# Reshaping a nanobody against an AhpD-family protein

The target, an alkylhydroperoxidase-like protein of the AhpD family from the Bacteroidota/Chlorobiota group: MVTINSFPNEAGLNKKNKSYLEYFNKRLGRTPNLLVTMMHSDQALSTYYTFHSRKTSLSKREIEAITLTVSQHNGAMYCLSAHTMIAKLNGFSDENILELRRASASFDSKLEALVKLAVYLARHTNSIDNSLLDNFFAAGYTKEHLIDMLQVIGDTVITNITGRVFQIPIDYPPAKELW

The starting nanobody: QVQLVESGGGLVQAGGSLRLSCAVSGRTSSVLAVGWFRQAPGKEREFVATIILSWNKTLYADSVKGRFTISRDTAKNMVFLQMNSLKIEDTALYYCAVITSLDIEDLEDPDEYAYWGQGTQVTVSS

This is the structural model for those sequences.
């Protein structure tokens, strides 16, 4: 059986991937397991991280809300664990985070509209719900926010699937299981 | 929002040991890392050690590796610095400090640390 969750050999990494190891070690003291996994490809991490670091109209809190909602829908425990930590750093309580994972935000009506649309889009790739779109715009969001939200959903799906396929060991405090 | 109180400083002979404590209170859920820095008279603040709380990763200045150990007590929101084999050059005012953001460049840079304690004096005599 192929050992799918092995990490790439550091000696075999190209210059760009070695630079990312140094970069994350300086900033975080380590490189997260998901990002090390992307180093199996010579190009994947650099392309992904450039995209992930993109300028956006959404706040850090809005990005975390979408990410937690979509990650719960996809059952992605690695991403749920990482983003629970990040959401706390951005001011969400434990109770807020559990709500967001259930695609709800009773504490913030604008975030409620955001996560309801996000979970719908994650579930229904072949359909549009005009009432959820109307609620999103009525909450004060724009078409710019909608495009940027779609990029967050796509970003989240990349990491959710990567974590599942490679069976990546969780290297964050583990998120609570909700199923 | 985060408050820090150091304790455990004092006078110790060279070769001796001392354990510093940092009590962390306030918005402790937003703390990413707790670090120790030191400042001798007339010198700049120098990195000693840091612990990244989410995965217990520790980082040490070269001058203290093998002699100092940083650790934590999660239940009490305490971080400790165990200092063994103390040298006269370890004499300094020791501060604990916290990082509260992932927007950091260098864990050893004091400018990355948002909140600081008042410090505890460590004096090592010959």
């Amino acid at each position: 059986m192929v050992t799918i969750n092995s990490f790439p050999n550091e000696a075999g990494l190209n210059k760009k991937n070695k630079s990312y190891l140094e970069y994350f070690n300086k900033r975080l003291g380590r490189t997260p397991n998901l990002l090390v996994t992307m180093m199996h490809s010579d190009q994947a991490l650099s392309t992904y991280y450039t995209f992930h670091s993109r300028k956006t109209s959404l706040s850090k809190r809005e990005i975390e809300a979408i990410t937690l909602t979509v990650s719960q829908h996809n059952g992605a425990m690695y991403c749920l664990s990482a983003h629970t930590m990040i959401a706390k750093l951005n001011g969400f309580s434990d109770e807020n985070i559990l709500e967001l994972r259930r695609a709800s935000a009773s504490f913030d009506s604008k975030l409620e509209a955001l996560v309801k649309l996000a979970v719908y889009l994650a579930r229904h790739t072949n359909s549009i719900d005009n009432s959820l779109l109307d609620n999103f715009f009525a909450a004060g969001y724009t078409k710019e926010h909608l495009i940027d939200m779609l990029q967050v959903i796509g970003d989240t799906v990349i990491t959710n699937i990567t974590g599942r396929v490679f069976q990546i060991p969780i290297d964050y405090p583990p998120a609570k299981e909700l199923w | 929002q985060v408050q820090l109180v150091e304790s455990g400083g004092g006078l110790v002979q060279a070769g001796g040991s001392l354990r510093l404590s940092c009590a962390v209170s306030g918005r402790t859920s937003s703390v990413l890392a707790v670090g120790w820095f030191r400042q001798a008279p007339g010198k700049e603040r120098e990195f000693v050690a840091t612990i990244i709380l989410s995965w217990n990763k520790t980082l040490y200045a070269d001058s203290v590796k093998g002699r100092f150990t940083i650790s934590r007590d999660t239940a009490k929101n305490m971080v400790f610095l165990q200092m063994n084999s103390l040298k006269i050059e370890d004499t300094a005012l020791y501060y604990c400090a916290v990082i509260t953001s992932l927007d950091i460049e260098d864990l050893e840079d004091p400018d990355e640390y948002a909140y600081w304690g008042q410090g505890t004096q460590v004096t090592v005599s010959s």

Residues are numbered sequentially along each chain, with no antibody scheme. All structures and outcomes here were computed, so every effect on binding is a prediction.

The site on the target included a helix end, Asn25 to Leu28, running into a loop at Gly29 and Arg30. Helical Met85, Ile86 and Leu89 offered a hydrophobic surface, and a loop supplied Asp171, Tyr172 and Pro173. The nanobody's CDR2 lay against target Leu28 to Arg30, Met85 and that last loop. Its CDR3 covered target Lys26 to Leu28, Ile86 and Leu89, with Asp103 and Glu105 forming salt bridges to target Lys60 and Arg27, respectively.

## Trial 1: Ser29Arg, Ser30His and Leu102Trp

The two CDR1 serines only grazed target Lys88 and Leu89, while Leu102 in CDR3 packed against target Ile86 and Leu89. In the model, these changes appeared to leave the nanobody worse at binding, and the starting design remained the running best. No reliable pose emerged. Tryptophan may have been too bulky for the leucine's place, but the CDR1 changes could also have been responsible.

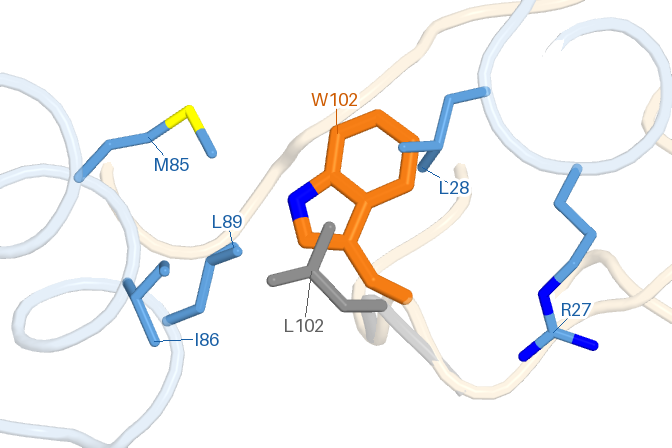
Leu102Trp overlaid on the earlier pose near target Ile86 and Leu89, with the old side chain gray, the new one orange and target residues blue. Here and below, any dashes link polar atoms that lie close in one sampled model; the text follows the consensus of the predictions, so the two can differ.

## Trial 2: Ser54Tyr

Ser54 in CDR2 rested against target Met85 and Pro173. With tyrosine there, the nanobody was predicted to grip the target better, and this became the running best.

Tyr54 kept both contacts and reached target Tyr172, probably because a ring could cover more of this hydrophobic surface. Elsewhere, Trp55 gained a hydrogen bond to the backbone of target Leu28, and Leu107 gained packing against target Lys26.

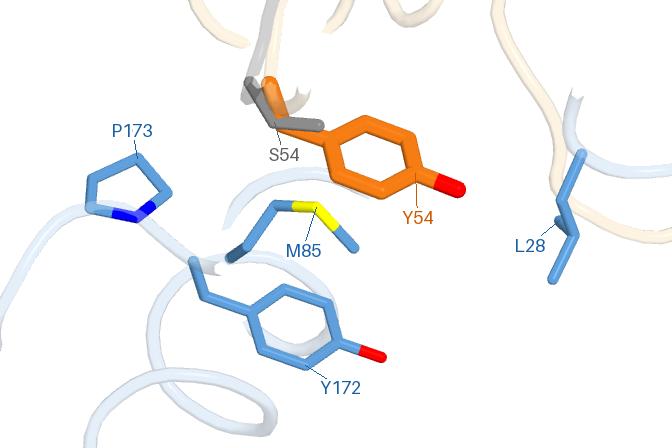
Ser54Tyr with target Met85, Tyr172 and Pro173.

## Trial 3: Trp55Phe

Besides that hydrogen bond, Trp55 in CDR2 packed against target Leu28, Arg30, Pro32 and Tyr172. One would expect the Trp55Phe variant to bind about as tightly as the running best, and it was not kept.

Phe55 lost the hydrogen bond and lay against target Arg30, Met85 and Tyr172. Either the indole's bond contributed little or the new packing made up for it.

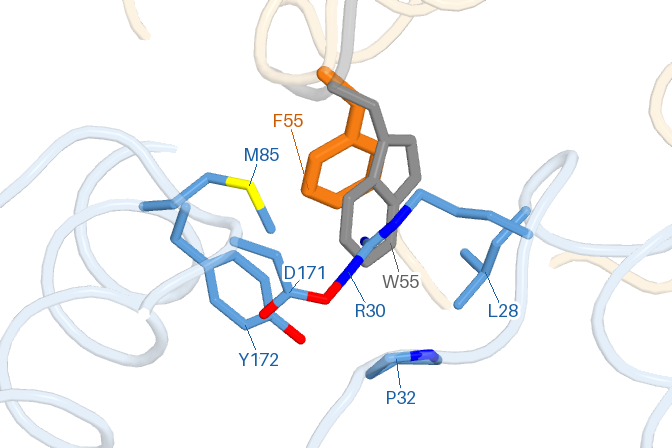
Trp55Phe with target Leu28, Arg30, Met85 and Tyr172.

## Trial 4: Lys57Ala, Leu59Tyr and Asp106Gln

In CDR2, Lys57 packed against target Gly29 and Leu59 brushed it. Asp106 in CDR3 lay against target Lys26 and formed a salt bridge with it. With these changes, binding was likely to be far poorer, and they were dropped.

The model could not place the variant with confidence. Losing the lysine's cover over the target loop may have mattered, but the three effects could not be separated.

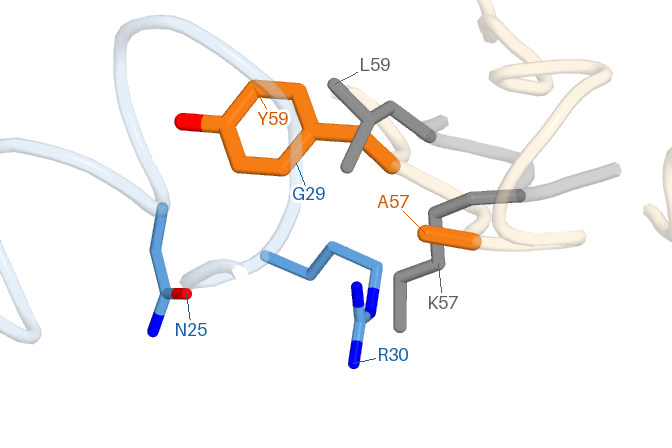
Lys57Ala and Leu59Tyr near target Asn25, Gly29 and Arg30.

## Trial 5: Leu32Ile, Leu102Ile and Ile104Phe

Leu32 in CDR1 touched target Leu89, and Leu102 packed against target Ile86 and Leu89. The backbones of Leu102 and Ile104 both hydrogen-bonded to target Arg27. The modelled variant appeared much worse at binding and was set aside.

It had no dependable pose. All three side chains stayed hydrophobic, so shape was a plausible culprit: isoleucine branches closer to the backbone than leucine, and phenylalanine needs more room.

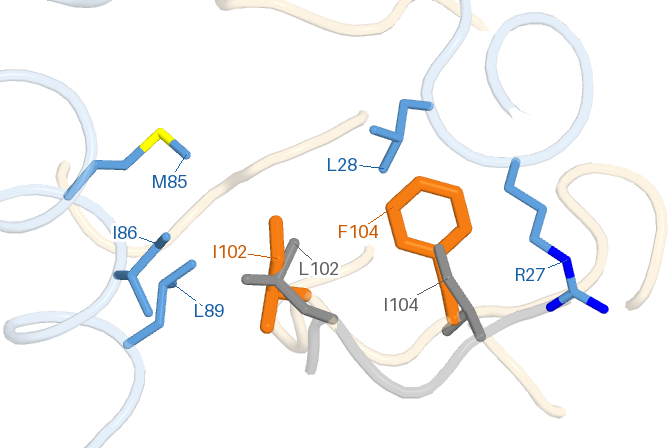
Leu102Ile and Ile104Phe with target Arg27, Ile86 and Leu89.

## Trial 6: Ser30Leu, Trp55His and Lys57Trp

Ser30 skimmed target Leu89, Trp55 lay among target Leu28, Arg30, Pro32 and Tyr172, and Lys57 covered target Gly29. With these changes, the predicted grip was far worse, and the running best stood.

The pose became uncertain. Histidine offers less hydrophobic surface than tryptophan or phenylalanine, and an indole at 57 may have crowded the target loop, though neither was tested alone.

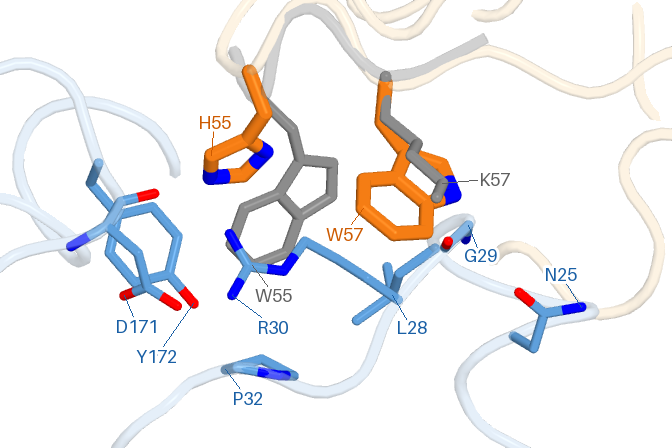
Trp55His and Lys57Trp overlaid on the earlier pose near target Leu28, Gly29, Arg30 and Tyr172.

## Trial 7: Ser30Asp, Leu102Val and Leu107Ile

Ser30 sat at the fringe by target Leu89, and Leu102 contacted target Arg27, Ile86 and Leu89. Leu107 in CDR3 packed against target Lys26, Arg27 and Leu28, and made a backbone-to-backbone hydrogen bond with Lys26. One would expect this variant to bind far more weakly than the running best, so it was discarded.

No convincing complex was found. Beta-branching at 102 and 107 could have disturbed CDR3's fit, or the new charge at 30 could have been unwelcome beside a hydrophobic surface.

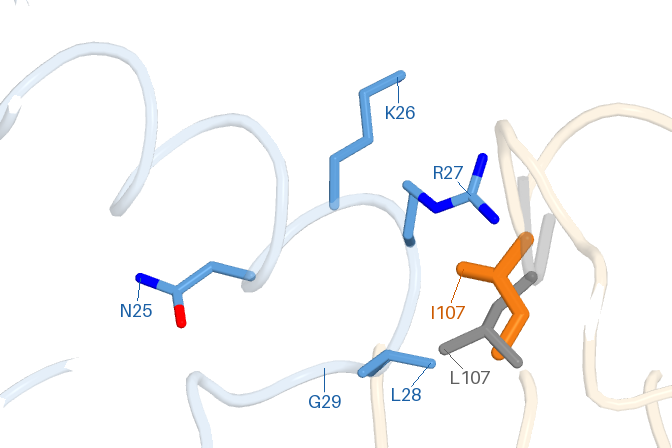
Leu107Ile with target Lys26, Arg27 and Leu28.

## Trial 8: Val31Ile, Ile52His and Trp55Tyr

Val31 in CDR1 grazed target Leu89, Ile52 in CDR2 lightly touched target Leu28 and Gly29, and Trp55 packed beside target Arg30 and Tyr172. With these substitutions, binding was likely to be much poorer, and none was retained.

The model settled on no firm pose. Since phenylalanine had been tolerated at 55, the polar ring at 52 was a reasonable suspect, although the tyrosine's hydroxyl and the larger residue at 31 were not cleared.

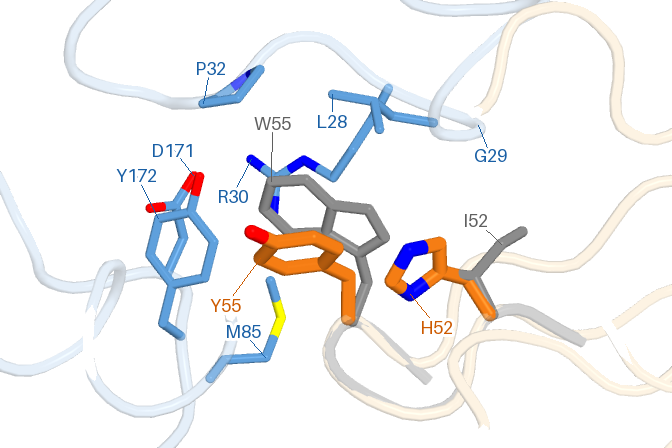
Trp55Tyr and Ile52His overlaid on the earlier pose near target Leu28, Gly29, Arg30 and Tyr172.

## Trial 9: Ile99Arg

Ile99 in CDR3 made no lasting contact with the target. In the model, Ile99Arg appeared to leave this design far worse at binding, and it was not adopted.

No trustworthy pose remained, and the contacts did not explain why. The arginine may have been hard to accommodate among the surrounding loop residues of this particular design.

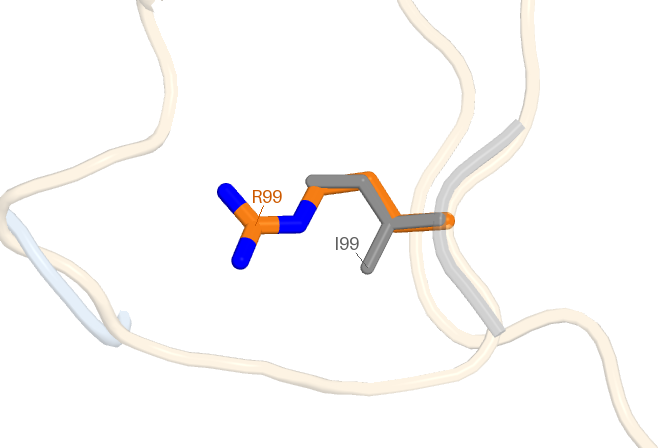
Ile99Arg overlaid on the earlier pose, with no target residue close enough to draw.

## Trial 10: Thr58Ile

Thr58 in CDR2 had no steady contact with the target. With Thr58Ile, the predicted grip was about the same, and the running best was unchanged.

Ile58 also stayed clear of the target, which probably explains the indifference. Leu107 lost its packing against target Lys26 without evident cost.

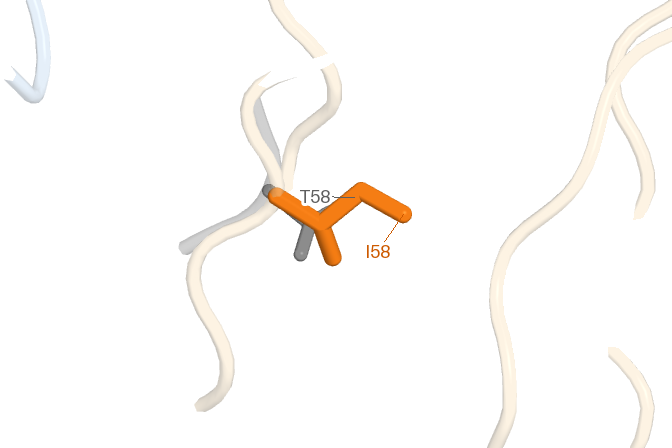
Thr58Ile, with no target residue near enough to show.

## Trial 11: Ile52Asp

Ile52 made only glancing contact with target Leu28 and Gly29. One would expect the Ile52Asp variant to bind much more weakly than the running best, and isoleucine stayed.

The variant could not be placed reliably. A carboxylate beside a leucine and a glycine would probably lose water without finding a charged partner. Together with the histidine in trial 8, this suggested a preference for a nonpolar side chain.

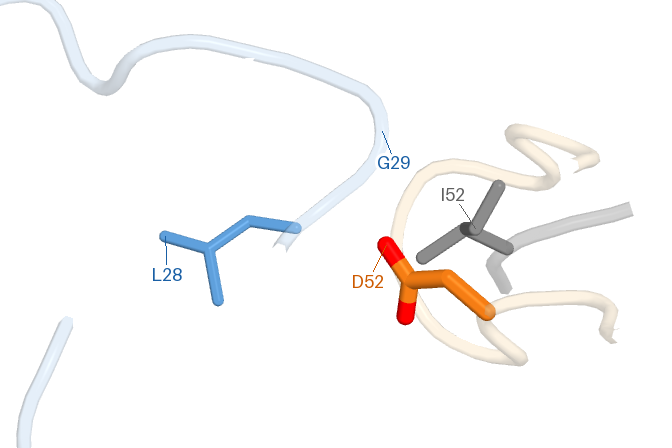
Ile52Asp with target Leu28 and Gly29.

## Trial 12: Leu107Phe

Leu107 sat against target Lys26 to Leu28, with its backbone bonded to that of Lys26. With phenylalanine there, binding was likely to be far poorer, and the change was rejected.

There was no well-defined pose. With the two backbones so close, a rigid ring may not have fitted where leucine did.

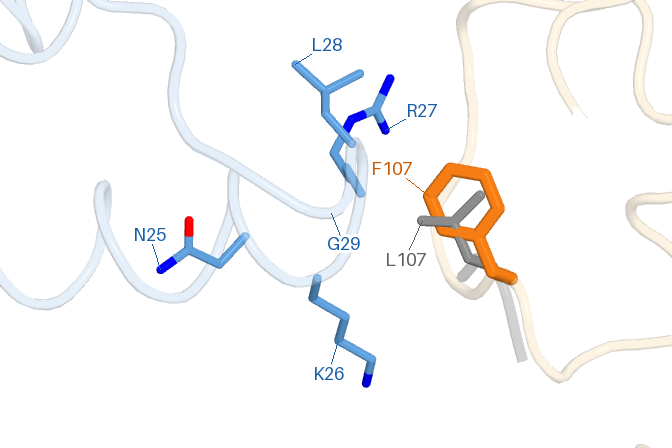
Leu107Phe with target Lys26, Arg27 and Leu28.

## Trial 13: Leu32Tyr, Ile104Ala and Asp106Ser

Leu32 packed against target Leu89, Ile104 bonded through its backbone to target Arg27, and Asp106 paired with target Lys26. In the model, these changes appeared to make the nanobody better at binding, and all three entered the running best.

Tyr32 spanned target Leu28, Met85 and Leu89 and hydrogen-bonded to the Leu28 backbone, a bond Trp55 now lost. Ala104 only brushed target Arg27, and Ser106 touched target Lys26 without a salt bridge. Trp55 and Lys57 gained hydrogen bonds to the backbones of target Asp171 and Gly29, respectively. Leu102 reached target Leu28, while Leu107 stopped packing against target Lys26.

The tyrosine, combining a hydrophobic ring with a polar tip, offered the most obvious explanation, but no variant isolated it.

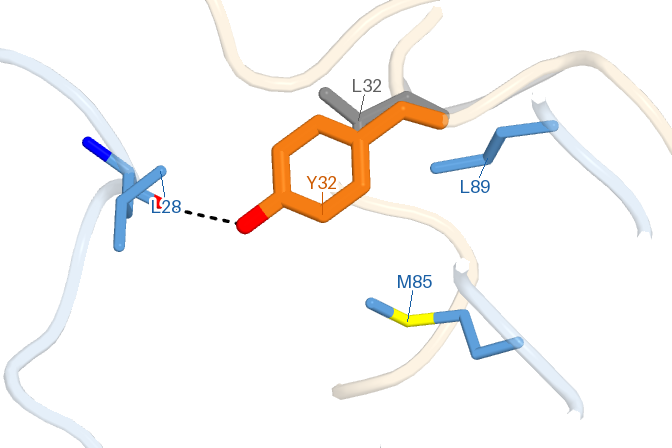
Leu32Tyr with target Leu28, Met85 and Leu89.

## Trial 14: Val31Thr

Val31 lay just within reach of target Leu89. With Val31Thr, the nanobody was predicted to grip about as well as before, and valine was retained.

The similarly shaped threonine made the same marginal contact. Neighboring Ser30 gained a hydrogen bond to the backbone of target Lys88, apparently worth little at this edge.

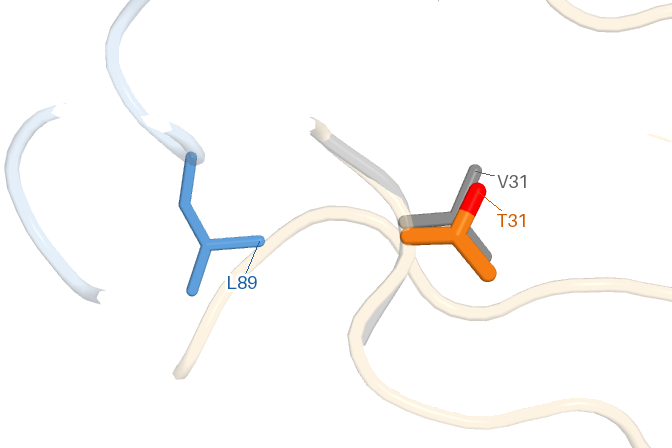
Val31Thr with target Leu89.

## Trial 15: Ser101Asn

Ser101 in CDR3 did not consistently touch the target. One would expect the Ser101Asn variant to bind about as tightly as the running best, and it was not taken forward.

Asn101 found no partner on the target either, which fitted the neutral result. Leu102 lost a contact with target Met85 at no apparent cost.

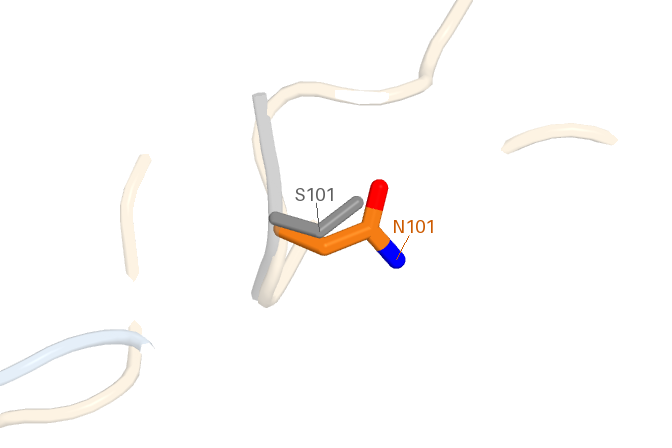
Ser101Asn, with no target residue within drawing range.

## Trial 16: Leu107Tyr

Leu107 now packed against target Arg27 and Leu28 and still bonded to the backbone of target Lys26. With tyrosine in its place, binding was likely to be much poorer, so leucine stayed.

Again the pose was unresolved. Two aromatics had now fared badly here as single changes, which suggested too little room for a ring.

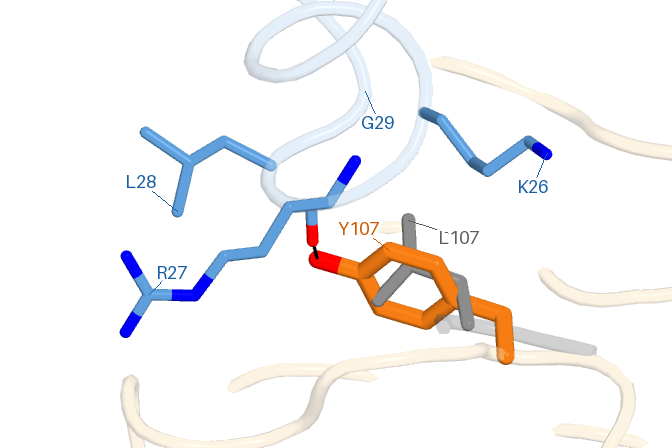
Leu107Tyr with target Lys26, Arg27 and Leu28.

## Trial 17: Trp55Phe, Ile99Arg and Ser101Asn

Trp55 packed against target Arg30 and Tyr172 and bonded to the backbone of target Asp171. Neither Ile99 nor Ser101 had a steady target contact. In the model, the three changes appeared to leave the nanobody far better at binding, and it became the running best.

Phe55 gave up the hydrogen bond and packed against target Arg30, Met85 and Tyr172. Arg99 hydrogen-bonded to the backbone of target Arg27, Asn101 stayed out of contact, and Leu102 lost its packing against target Met85.

Separately, two of these changes had been neutral and Ile99Arg had been strongly unfavorable. The changes from trial 13, or the arginine's two companions, may have let it reach the target's helix end, where backbone carbonyls can accept hydrogen bonds. No one change could be credited.

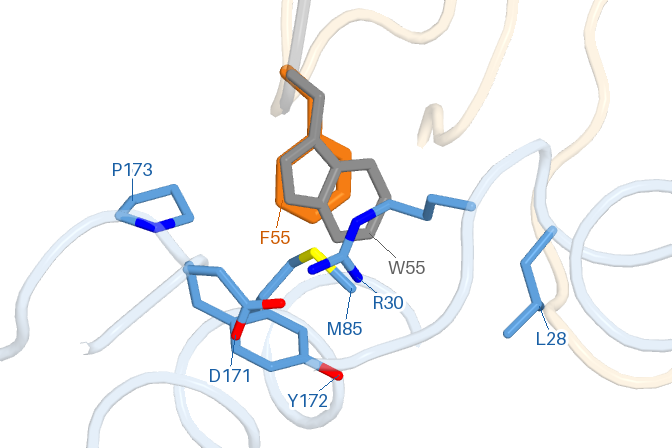
Trp55Phe with target Arg30, Met85, Asp171 and Tyr172.

## The final design

The best design overall came from trial 17: QVQLVESGGGLVQAGGSLRLSCAVSGRTSSVYAVGWFRQAPGKEREFVATIILYFNKTLYADSVKGRFTISRDTAKNMVFLQMNSLKIEDTALYYCAVRTNLDAESLEDPDEYAYWGQGTQVTVSS

It carried Leu32Tyr, Ser54Tyr, Trp55Phe, Ile99Arg, Ser101Asn, Ile104Ala and Asp106Ser. Its interface was modelled with confidence, and it was predicted to bind far better than the starting nanobody.

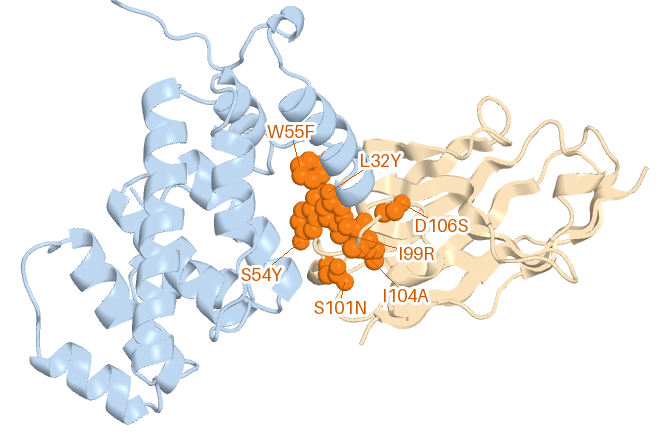
The final complex, with the target pale blue, the nanobody pale orange and side chains that differ from the start as orange spheres.

## What this target wants from a binder

The predictions favored aromatic cover around target Met85, supplied by the nanobody's Tyr32, Tyr54 and Phe55. Both tyrosines also met target Leu89 in the final design, while Phe55 reached target Arg30 and Tyr172. Of these changes, only Ser54Tyr was shown to help alone.

They also favored leucine at 102, against target Leu28, Ile86 and Leu89, and at 107, against target Arg27 and Leu28. Every variant replacing either fared worse, although 102 was never changed alone.

The favored design bonded to the target's backbone from Lys26 to Gly29, using Leu107, Arg99, Tyr32 and Lys57 in that order. It kept the salt bridges from Asp103 to target Lys60 and from Glu105 to target Arg27, which were never tested. The one to target Lys26 appeared dispensable.

The clearest things to avoid, by these predictions, were a ring at 107 and a negative charge in place of Ile52. Modest changes at 31, 58 and 101 did little alone. Arginine at 99 was favored only in the final combination, so it should be judged together with its neighbors.